The target is a putative N-acetyltransferase from Nocardiaceae: MSVREAGPADAHRVADLAALTFPLACPPGTQPGDIETFISNVLSAKHFETYIVDPNRTVLLDESAEAQVLGYAMLVFGTPTDSGIRSALSHEPTVEISKLYVRPTEHGGGVAARLMTSALDSARRHGCRGAWLGVNQQNVRAQKFYAKHGFEIAGTKTFVVGDRTHDDYVMQVQL

The starting design is a 64-residue minibinder with three helices: RSSDEEMREDLEAARPLLRKMASGMDPEERKEFLDNMKDLFGGDDRFGFRLVLIVEEIIEELEQ

Co-folded model of the target and the binder:
Amino acid sequence: MSVREAGPADAHRVADLAALTFPLACPPGTQPGDIETFISNVLSAKHFETYIVDPNRTVLLDESAEAQVLGYAMLVFGTPTDSGIRSALSHEPTVEISKLYVRPTEHGGGVAARLMTSALDSARRHGCRGAWLGVNQQNVRAQKFYAKHGFEIAGTKTFVVGDRTHDDYVMQVQL
Amino acid sequence: RSSDEEMREDLEAARPLLRKMASGMDPEERKEFLDNMKDLFGGDDRFGFRLVLIVEEIIEELEQ
């Protein structure tokens, strides 16, 4: 098992993680066409094709010995454009850890920790003095994981979807 | 575009699709769907966790 940077040929493998997972959540009577529409419209590979070639992003993969993708992380380098986030951060240059996903069968097996360690190592190699992320305030388990890796709450932000407002923390770590 | 703006767009696209699926379920199926979503996606700190919250919100609205 090893963590490596994704290349353009990996985009579909990354997208397939969620696409293979979503049908397992659906009760047996769920219309297959509705499942297919959700996968194609929401969980498609097109975002990762763009992310992987973006010079300001890095996608990291954790792979098994059989070359199965066990999880991925995404780094977004640069100063945040949101002024509230920018004013909360204390360390520049900085990187956002914008995605961290672990295949459900691998939860608790060290995939998240390997990806986080590799992400912070990559950030250091890129000359970053800090890393940051947003996390929902209700997601206590994720917050504890980030704290184990040195992240501390630096501020708050909101996230609006539909007519609901979700409250987030902005967390950061000095590198 | 910020990571939050990209994620919000994906979640806005997801919400009506999830509502359509949940609308076709009875209360026992909705509970099963939510529990499975929590098990499979609740460990994801970003997109997956928010999908779980959205499914929960939809079910609350449908069962008012």

On one side of the site, the target offers a hydrophobic surface around Phe22, Pro27 and Phe38. On the other, its strands present Asn136, Phe159, His166 and Asp168, while its Leu100 and Tyr146 lie near the binder's second loop. All structures and outcomes here are computed predictions, untested by experiment.

The first candidate, with Arg8Phe, Arg46Thr, Phe49Thr and Leu51Asp, is predicted to bind far more loosely than the starting design. The binder loses its Arg46 salt bridge to target Glu96, a carboxylate replaces the leucine against target Phe38, and the pose shifts. Charge on a hydrophobic face may be costly, but no mutation is isolated.

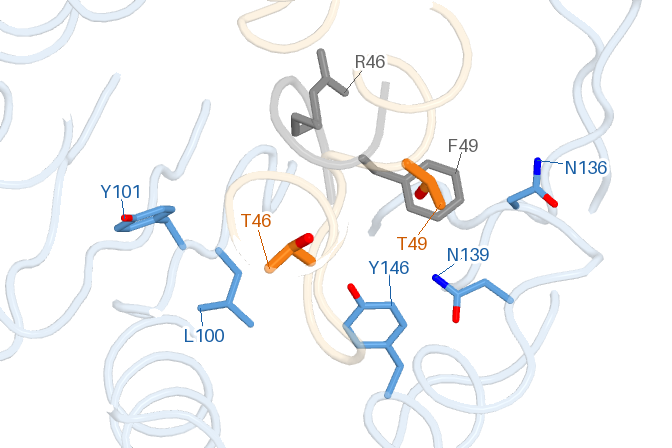
Arg46Thr and Phe49Thr near target Asn139 and Tyr146, with old side chains gray, new ones orange and target residues blue. Each close-up shows one of several predicted models, with close polar atoms joined by dashes; the text follows the consensus of the predictions, so the two can differ.

Leu17Met with Leu18Val leaves the modelled hold about as it was. Methionine keeps target Thr37 and Phe38 and reaches Asn41, while the shorter valine loses target Phe22 and only grazes Phe38. The changes may offset each other.

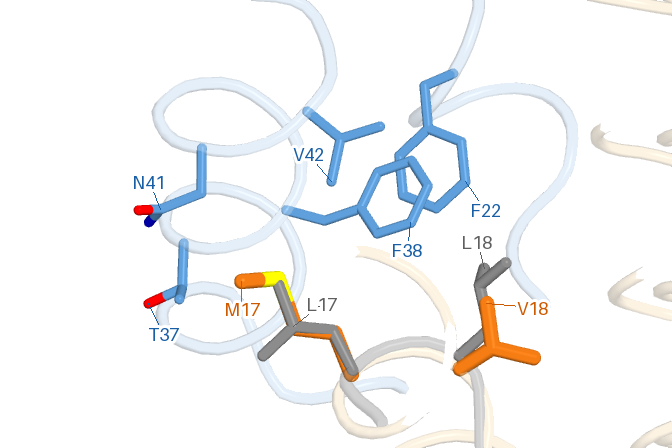
Leu17Met and Leu18Val beside target Phe22, Phe38 and Asn41.

Asp10Tyr gives a binder predicted to be on par with the best design so far. A hydrogen bond to target His47 gives way to contact with target Val42, apparently an even trade.

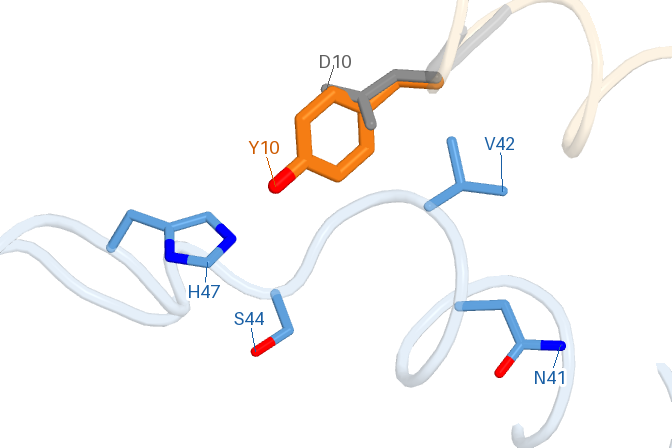
Asp10Tyr near target Val42 and His47.

Together, Leu17His, Phe33Trp, Arg46Thr and Glu61Asp roughly match the best design so far in the prediction. Histidine retains target Thr37 and Phe38, tryptophan still meets target Pro27, and aspartate keeps the salt bridge to target Arg164. Threonine gives up the bridge to target Glu96, suggesting that this loss alone does not explain the first candidate.

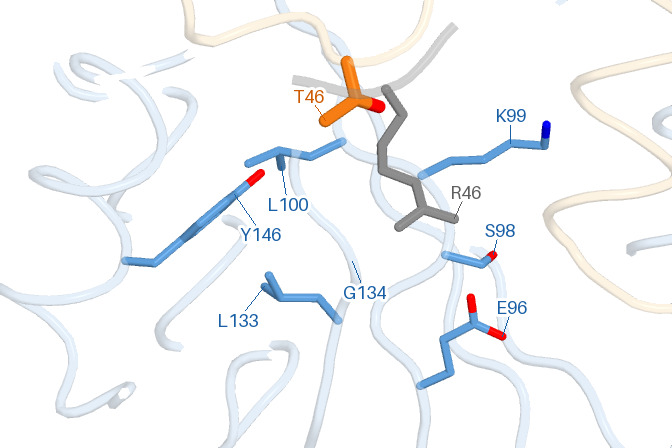
Arg46Thr among target Glu96, Ser98, Leu100 and Tyr146.

Met21Ile with Met25Leu is expected to leave affinity intact. Isoleucine loses target Phe38 but keeps Phe22, and leucine rests against target Pro27 and Gly29. Both remain hydrophobic, which may be enough here.

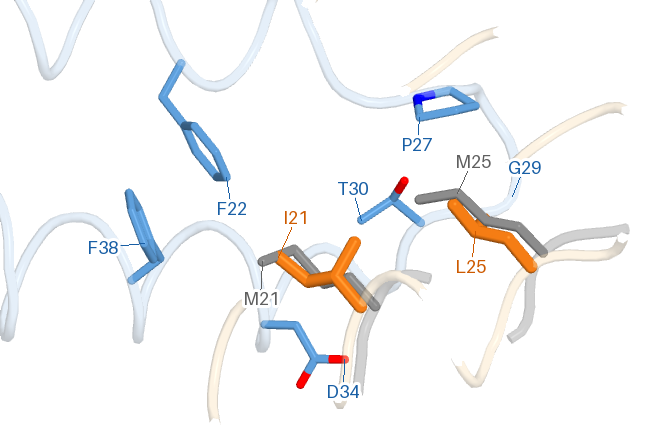
Met21Ile and Met25Leu near target Phe22, Pro27 and Phe38.

Phe41Leu is predicted to bind about as tightly as the best design so far. The ring's contacts with target Thr21 and Phe22 largely disappear, but new hydrogen bonds from the binder's nearby loop backbone may compensate.

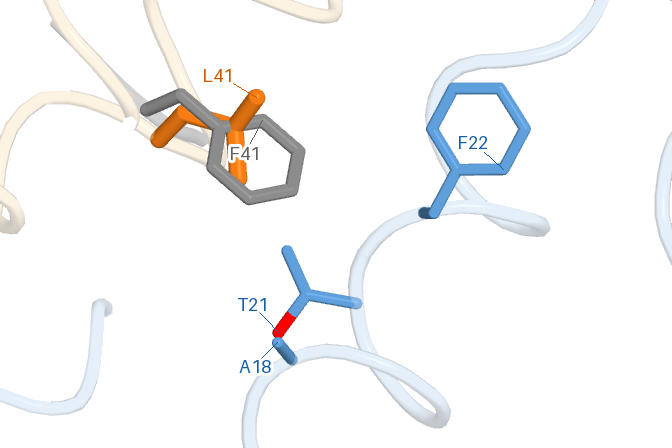
Phe41Leu beside target Thr21 and Phe22.

Glu6Pro with Leu17Val leaves the computed hold far looser. Binder position 6 loses its hydrogen bond to target Tyr51 and its salt bridge to target Arg57, while valine retains target Thr37 and Phe38. Proline lacks a backbone amide hydrogen and valine is a poor helix former, so the first helix may also suffer.

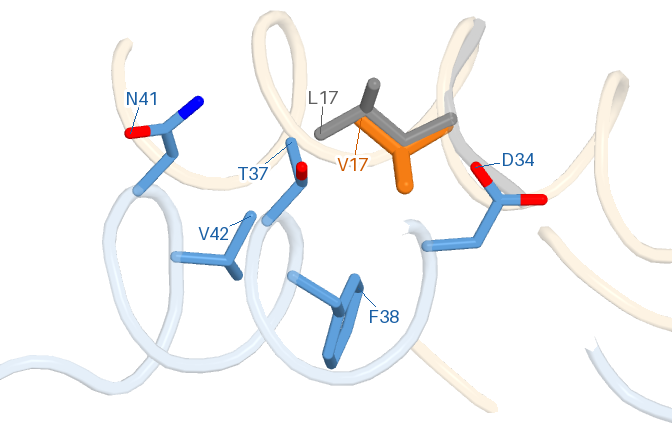
Leu17Val beside target Thr37 and Phe38.

Asp4Ile with Arg8Trp makes a far poorer binder in the prediction. Both new side chains touch target Phe159, but the salt bridge from position 4 to target Lys157 goes, as does that from binder Glu6 to target Arg57. Added hydrophobic bulk seems a poor substitute for these charge pairs.

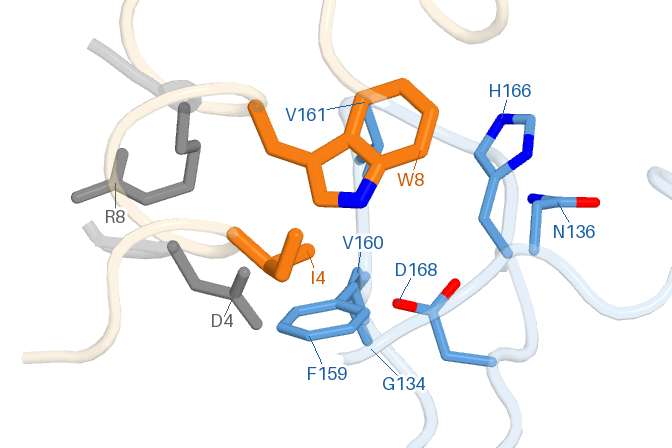
Asp4Ile and Arg8Trp near target Phe159, Val161 and His166.

The set Glu6Lys, Asp10Glu, Asp45Gly and Arg50Lys is predicted to underperform the best design so far. Binder Lys6 puts a positive charge beside target Arg57, a plausible penalty. The other mutations cloud that reading: glutamate pairs with target Lys99, glycine loses target Tyr146, and binder Lys50 retains the bridge to target Asp168.

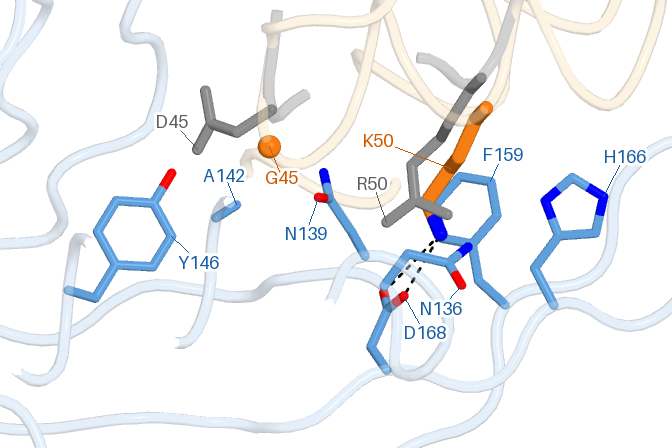
Arg50Lys and Asp45Gly near target Tyr146, Phe159 and Asp168.

Met25Leu alone is expected to leave affinity about the same. Leucine lies against target Pro27 as methionine does, so either nonpolar side chain seems to serve.

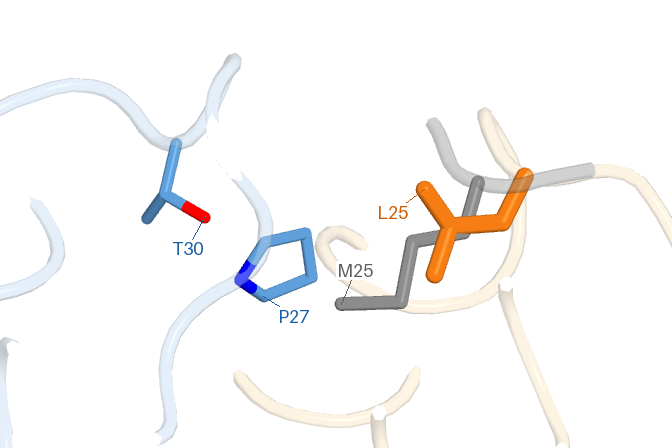
Met25Leu beside target Pro27 and Thr30.

With Phe49Ile and Glu57Met, predicted binding is looser than for the best design so far. Isoleucine scarcely reaches the surface that the ring covers at target Asn136, Gln138 and Asn139. Methionine stays against target Arg164 but loses the salt bridge, along with a hydrogen bond to target His166. Either mutation could be responsible.

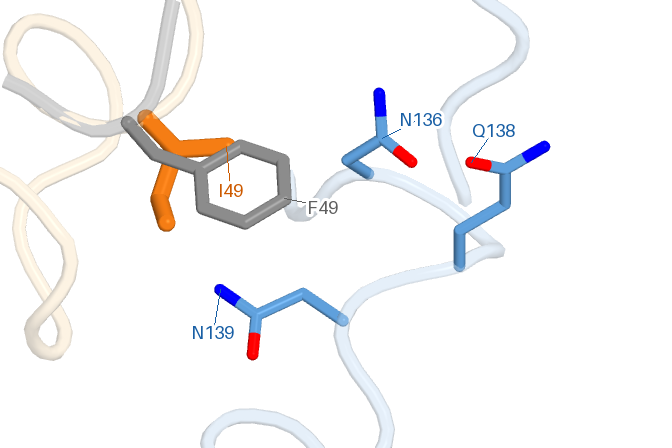
Phe49Ile near target Asn136, Gln138 and Asn139.

Arg50Asn with Leu51Tyr loosens the modelled hold. Asparagine hydrogen bonds to target Asn136 but gives up Phe159 and Asp168, while tyrosine keeps the leucine's contact with target Phe38. Shorter reach at position 50 may matter, as may extra bulk at 51.

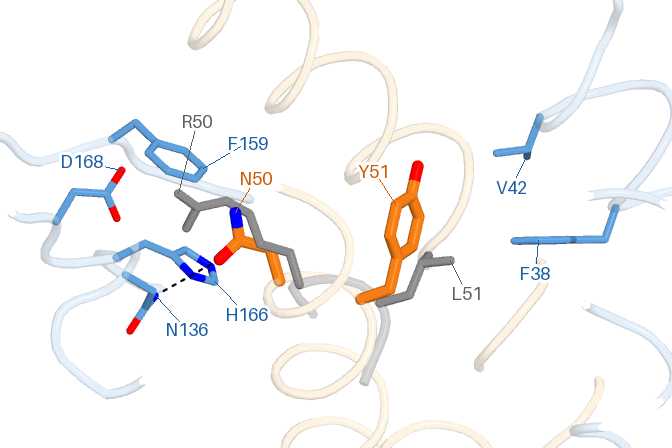
Arg50Asn and Leu51Tyr near target Phe38, Asn136 and Asp168.

Asp45Ser with Arg50Tyr is predicted to make a better binder than the best design so far, and both are carried forward. Tyrosine hydrogen bonds to target Asn136 and Asp168 and lays its ring against target Phe159 and His166. It also removes the arginine's charge near target Lys157, although binder Arg46 now approaches that lysine and takes over the bridge to target Asp168. Serine loses the aspartate's hydrogen bond to target Tyr146. The tyrosine's chemistry appears to suit this mixed aromatic and polar patch, but the gain belongs to the pair.

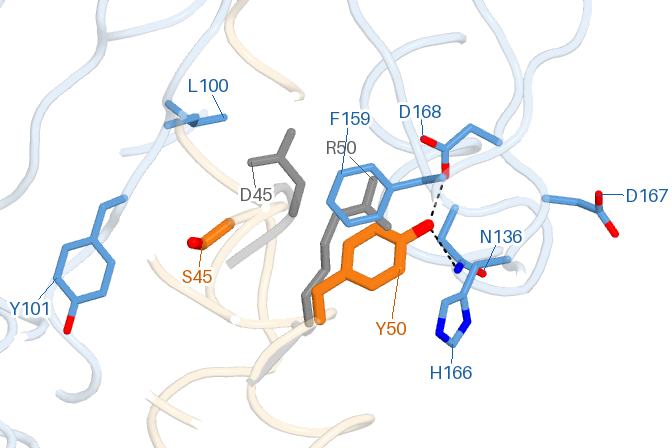
Arg50Tyr and Asp45Ser near target Tyr101, Asn136, Phe159, His166 and Asp168.

Asp39Arg with Asp44Asn is computed to roughly match the new best design so far. Binder position 39 only brushes target His107 with either charge. Asparagine stays against target Leu100, and losing a backbone hydrogen bond to target Tyr146 has no evident cost.

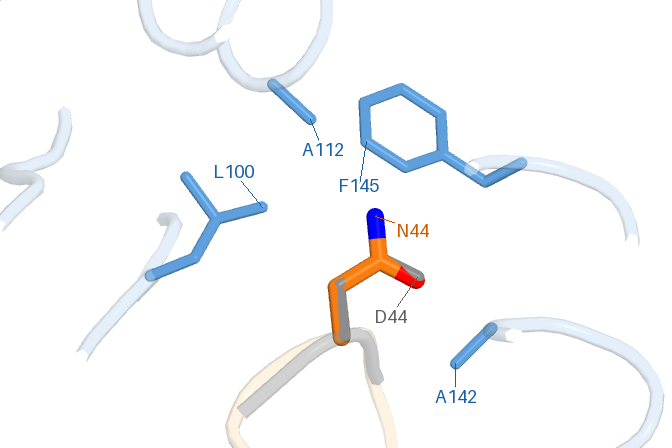
Asp44Asn near target Leu100, Ala142 and Phe145.

Leu40Trp with Phe49Thr is expected to lower affinity. Despite its size, tryptophan loses target Leu24 and Ala25, and threonine exchanges the phenylalanine's broad contact for a hydrogen bond to target Asn139. Replacing binder Phe49 again accompanies a decline, though never as a lone mutation.

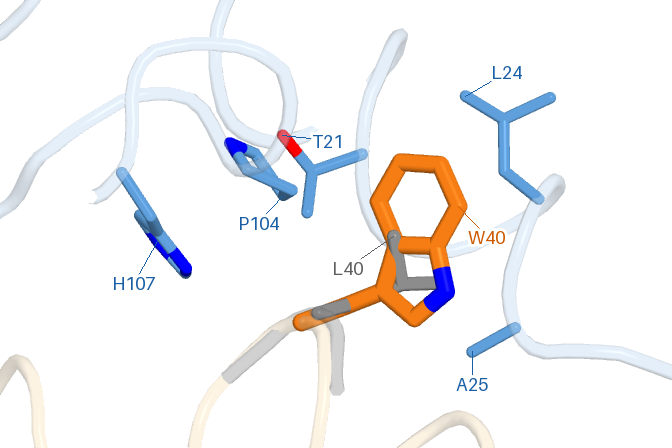
Leu40Trp beside target Thr21, Leu24, Ala25 and Pro104.

Asp44Leu is predicted to bind more tightly than the best design so far and is carried forward. Leucine keeps the contact with target Leu100 and the backbone hydrogen bond to target Tyr146, and adds target Ala142 and Phe145. Since the candidate with asparagine here brings no gain, filling this hydrophobic pocket probably matters more than simply removing the charge.

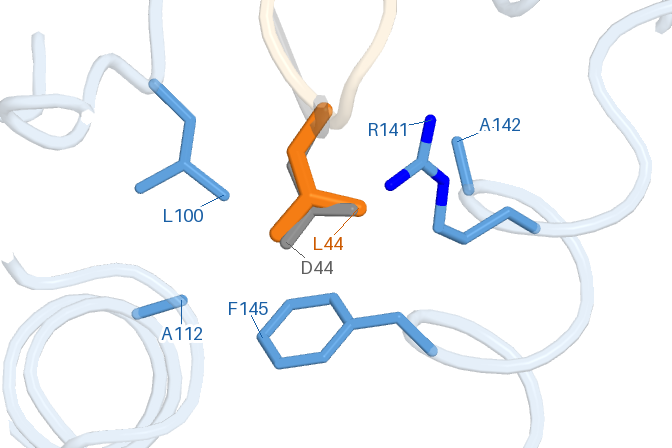
Asp44Leu among target Leu100, Ala142 and Phe145.

Gly24Lys leaves the predicted hold much as it was. Where glycine has no lasting partner, lysine hydrogen bonds to target Gln31 and forms a salt bridge with target Asp34. Binder Met21 meanwhile loses target Thr30 and Phe38, perhaps cancelling the benefit.

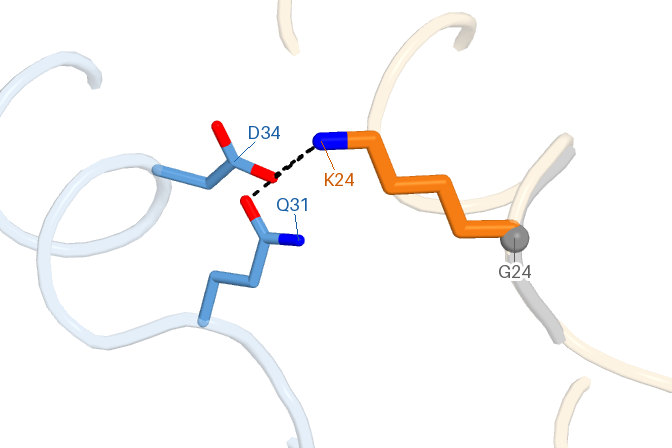
Gly24Lys beside target Gln31 and Asp34.

Asp10Leu, Ala13Ile, Gly24Lys and Asp39Glu together give a better predicted binder, and all are kept. Leucine settles against target His47, which the aspartate hardly reaches in the best design so far. Lysine again engages target Gln31 and Asp34, while isoleucine and glutamate remain at the fringe of the interface. Gly24Lys alone is neutral, so the gain seems to need one or more of the others, possibly through a more hydrophobic face on the first helix.

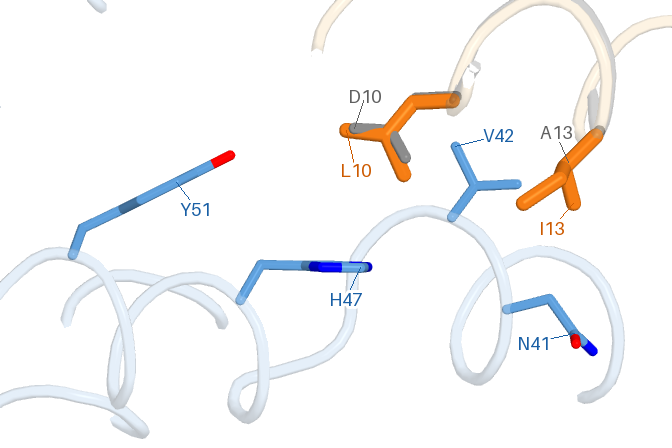
Asp10Leu and Ala13Ile near target Asn41, Val42 and His47.

Arg8Gln with Leu40Lys is predicted to stand level with the best design so far. Glutamine preserves the contact with target Phe159 and the hydrogen bond to the backbone of target Val160. Lysine covers target Thr21, Leu24, Ala25 and Pro104 as leucine does, presumably with its hydrocarbon stem. Neither is carried forward.

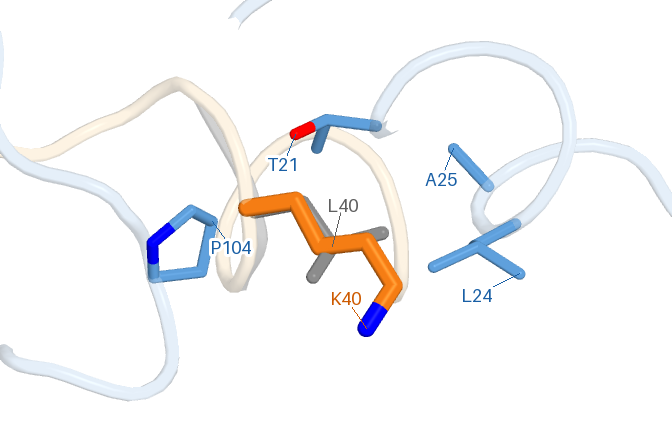
Leu40Lys beside target Thr21, Leu24, Ala25 and Pro104.

The best design overall carries Asp10Leu, Ala13Ile, Gly24Lys, Asp39Glu, Asp44Leu, Asp45Ser and Arg50Tyr. It has a confidently modelled interface and is predicted to bind far better than the starting design.

Its sequence is: RSSDEEMRELLEIARPLLRKMASKMDPEERKEFLDNMKELFGGLSRFGFYLVLIVEEIIEELEQ

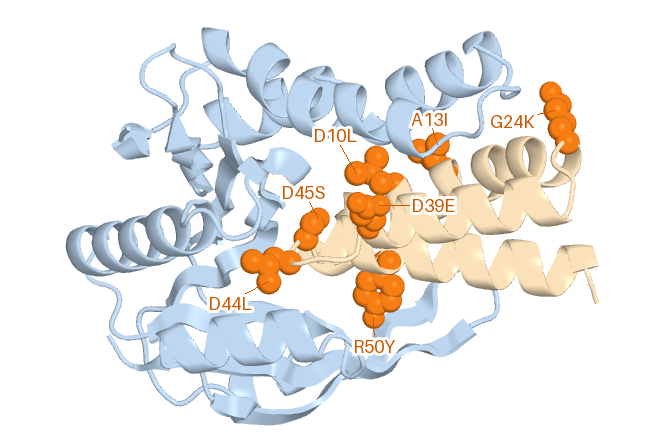
The whole final complex, with the target pale blue, the binder pale orange and side chains that differ from the start as orange spheres.

The predictions favor a binder with a hydrophobic side chain such as leucine at position 44, against target Leu100, Ala142 and Phe145; this is the only gain traced to a single mutation. They also favor tyrosine at 50, alongside serine at 45, to meet target Asn136, Phe159, His166 and Asp168. Nonpolar residues at 10 and 13 are favored as part of a group with lysine at 24 and glutamate at 39. Binder positions 17, 18, 21, 25, 33, 37 and 41 cover the surface around target Phe22, Pro27 and Phe38, where several hydrophobic swaps are tolerated.

Evidence from combined mutations favors keeping acids at binder positions 4, 6 and 57, opposite target Lys157, Arg57 and Arg164, and phenylalanine at 49. The changes to avoid, each seen only alongside others in candidates predicted to bind less well, are proline or lysine at 6, large aromatics at 8 or 40, smaller side chains at 49, lysine or asparagine at 50, and aspartate or tyrosine at 51.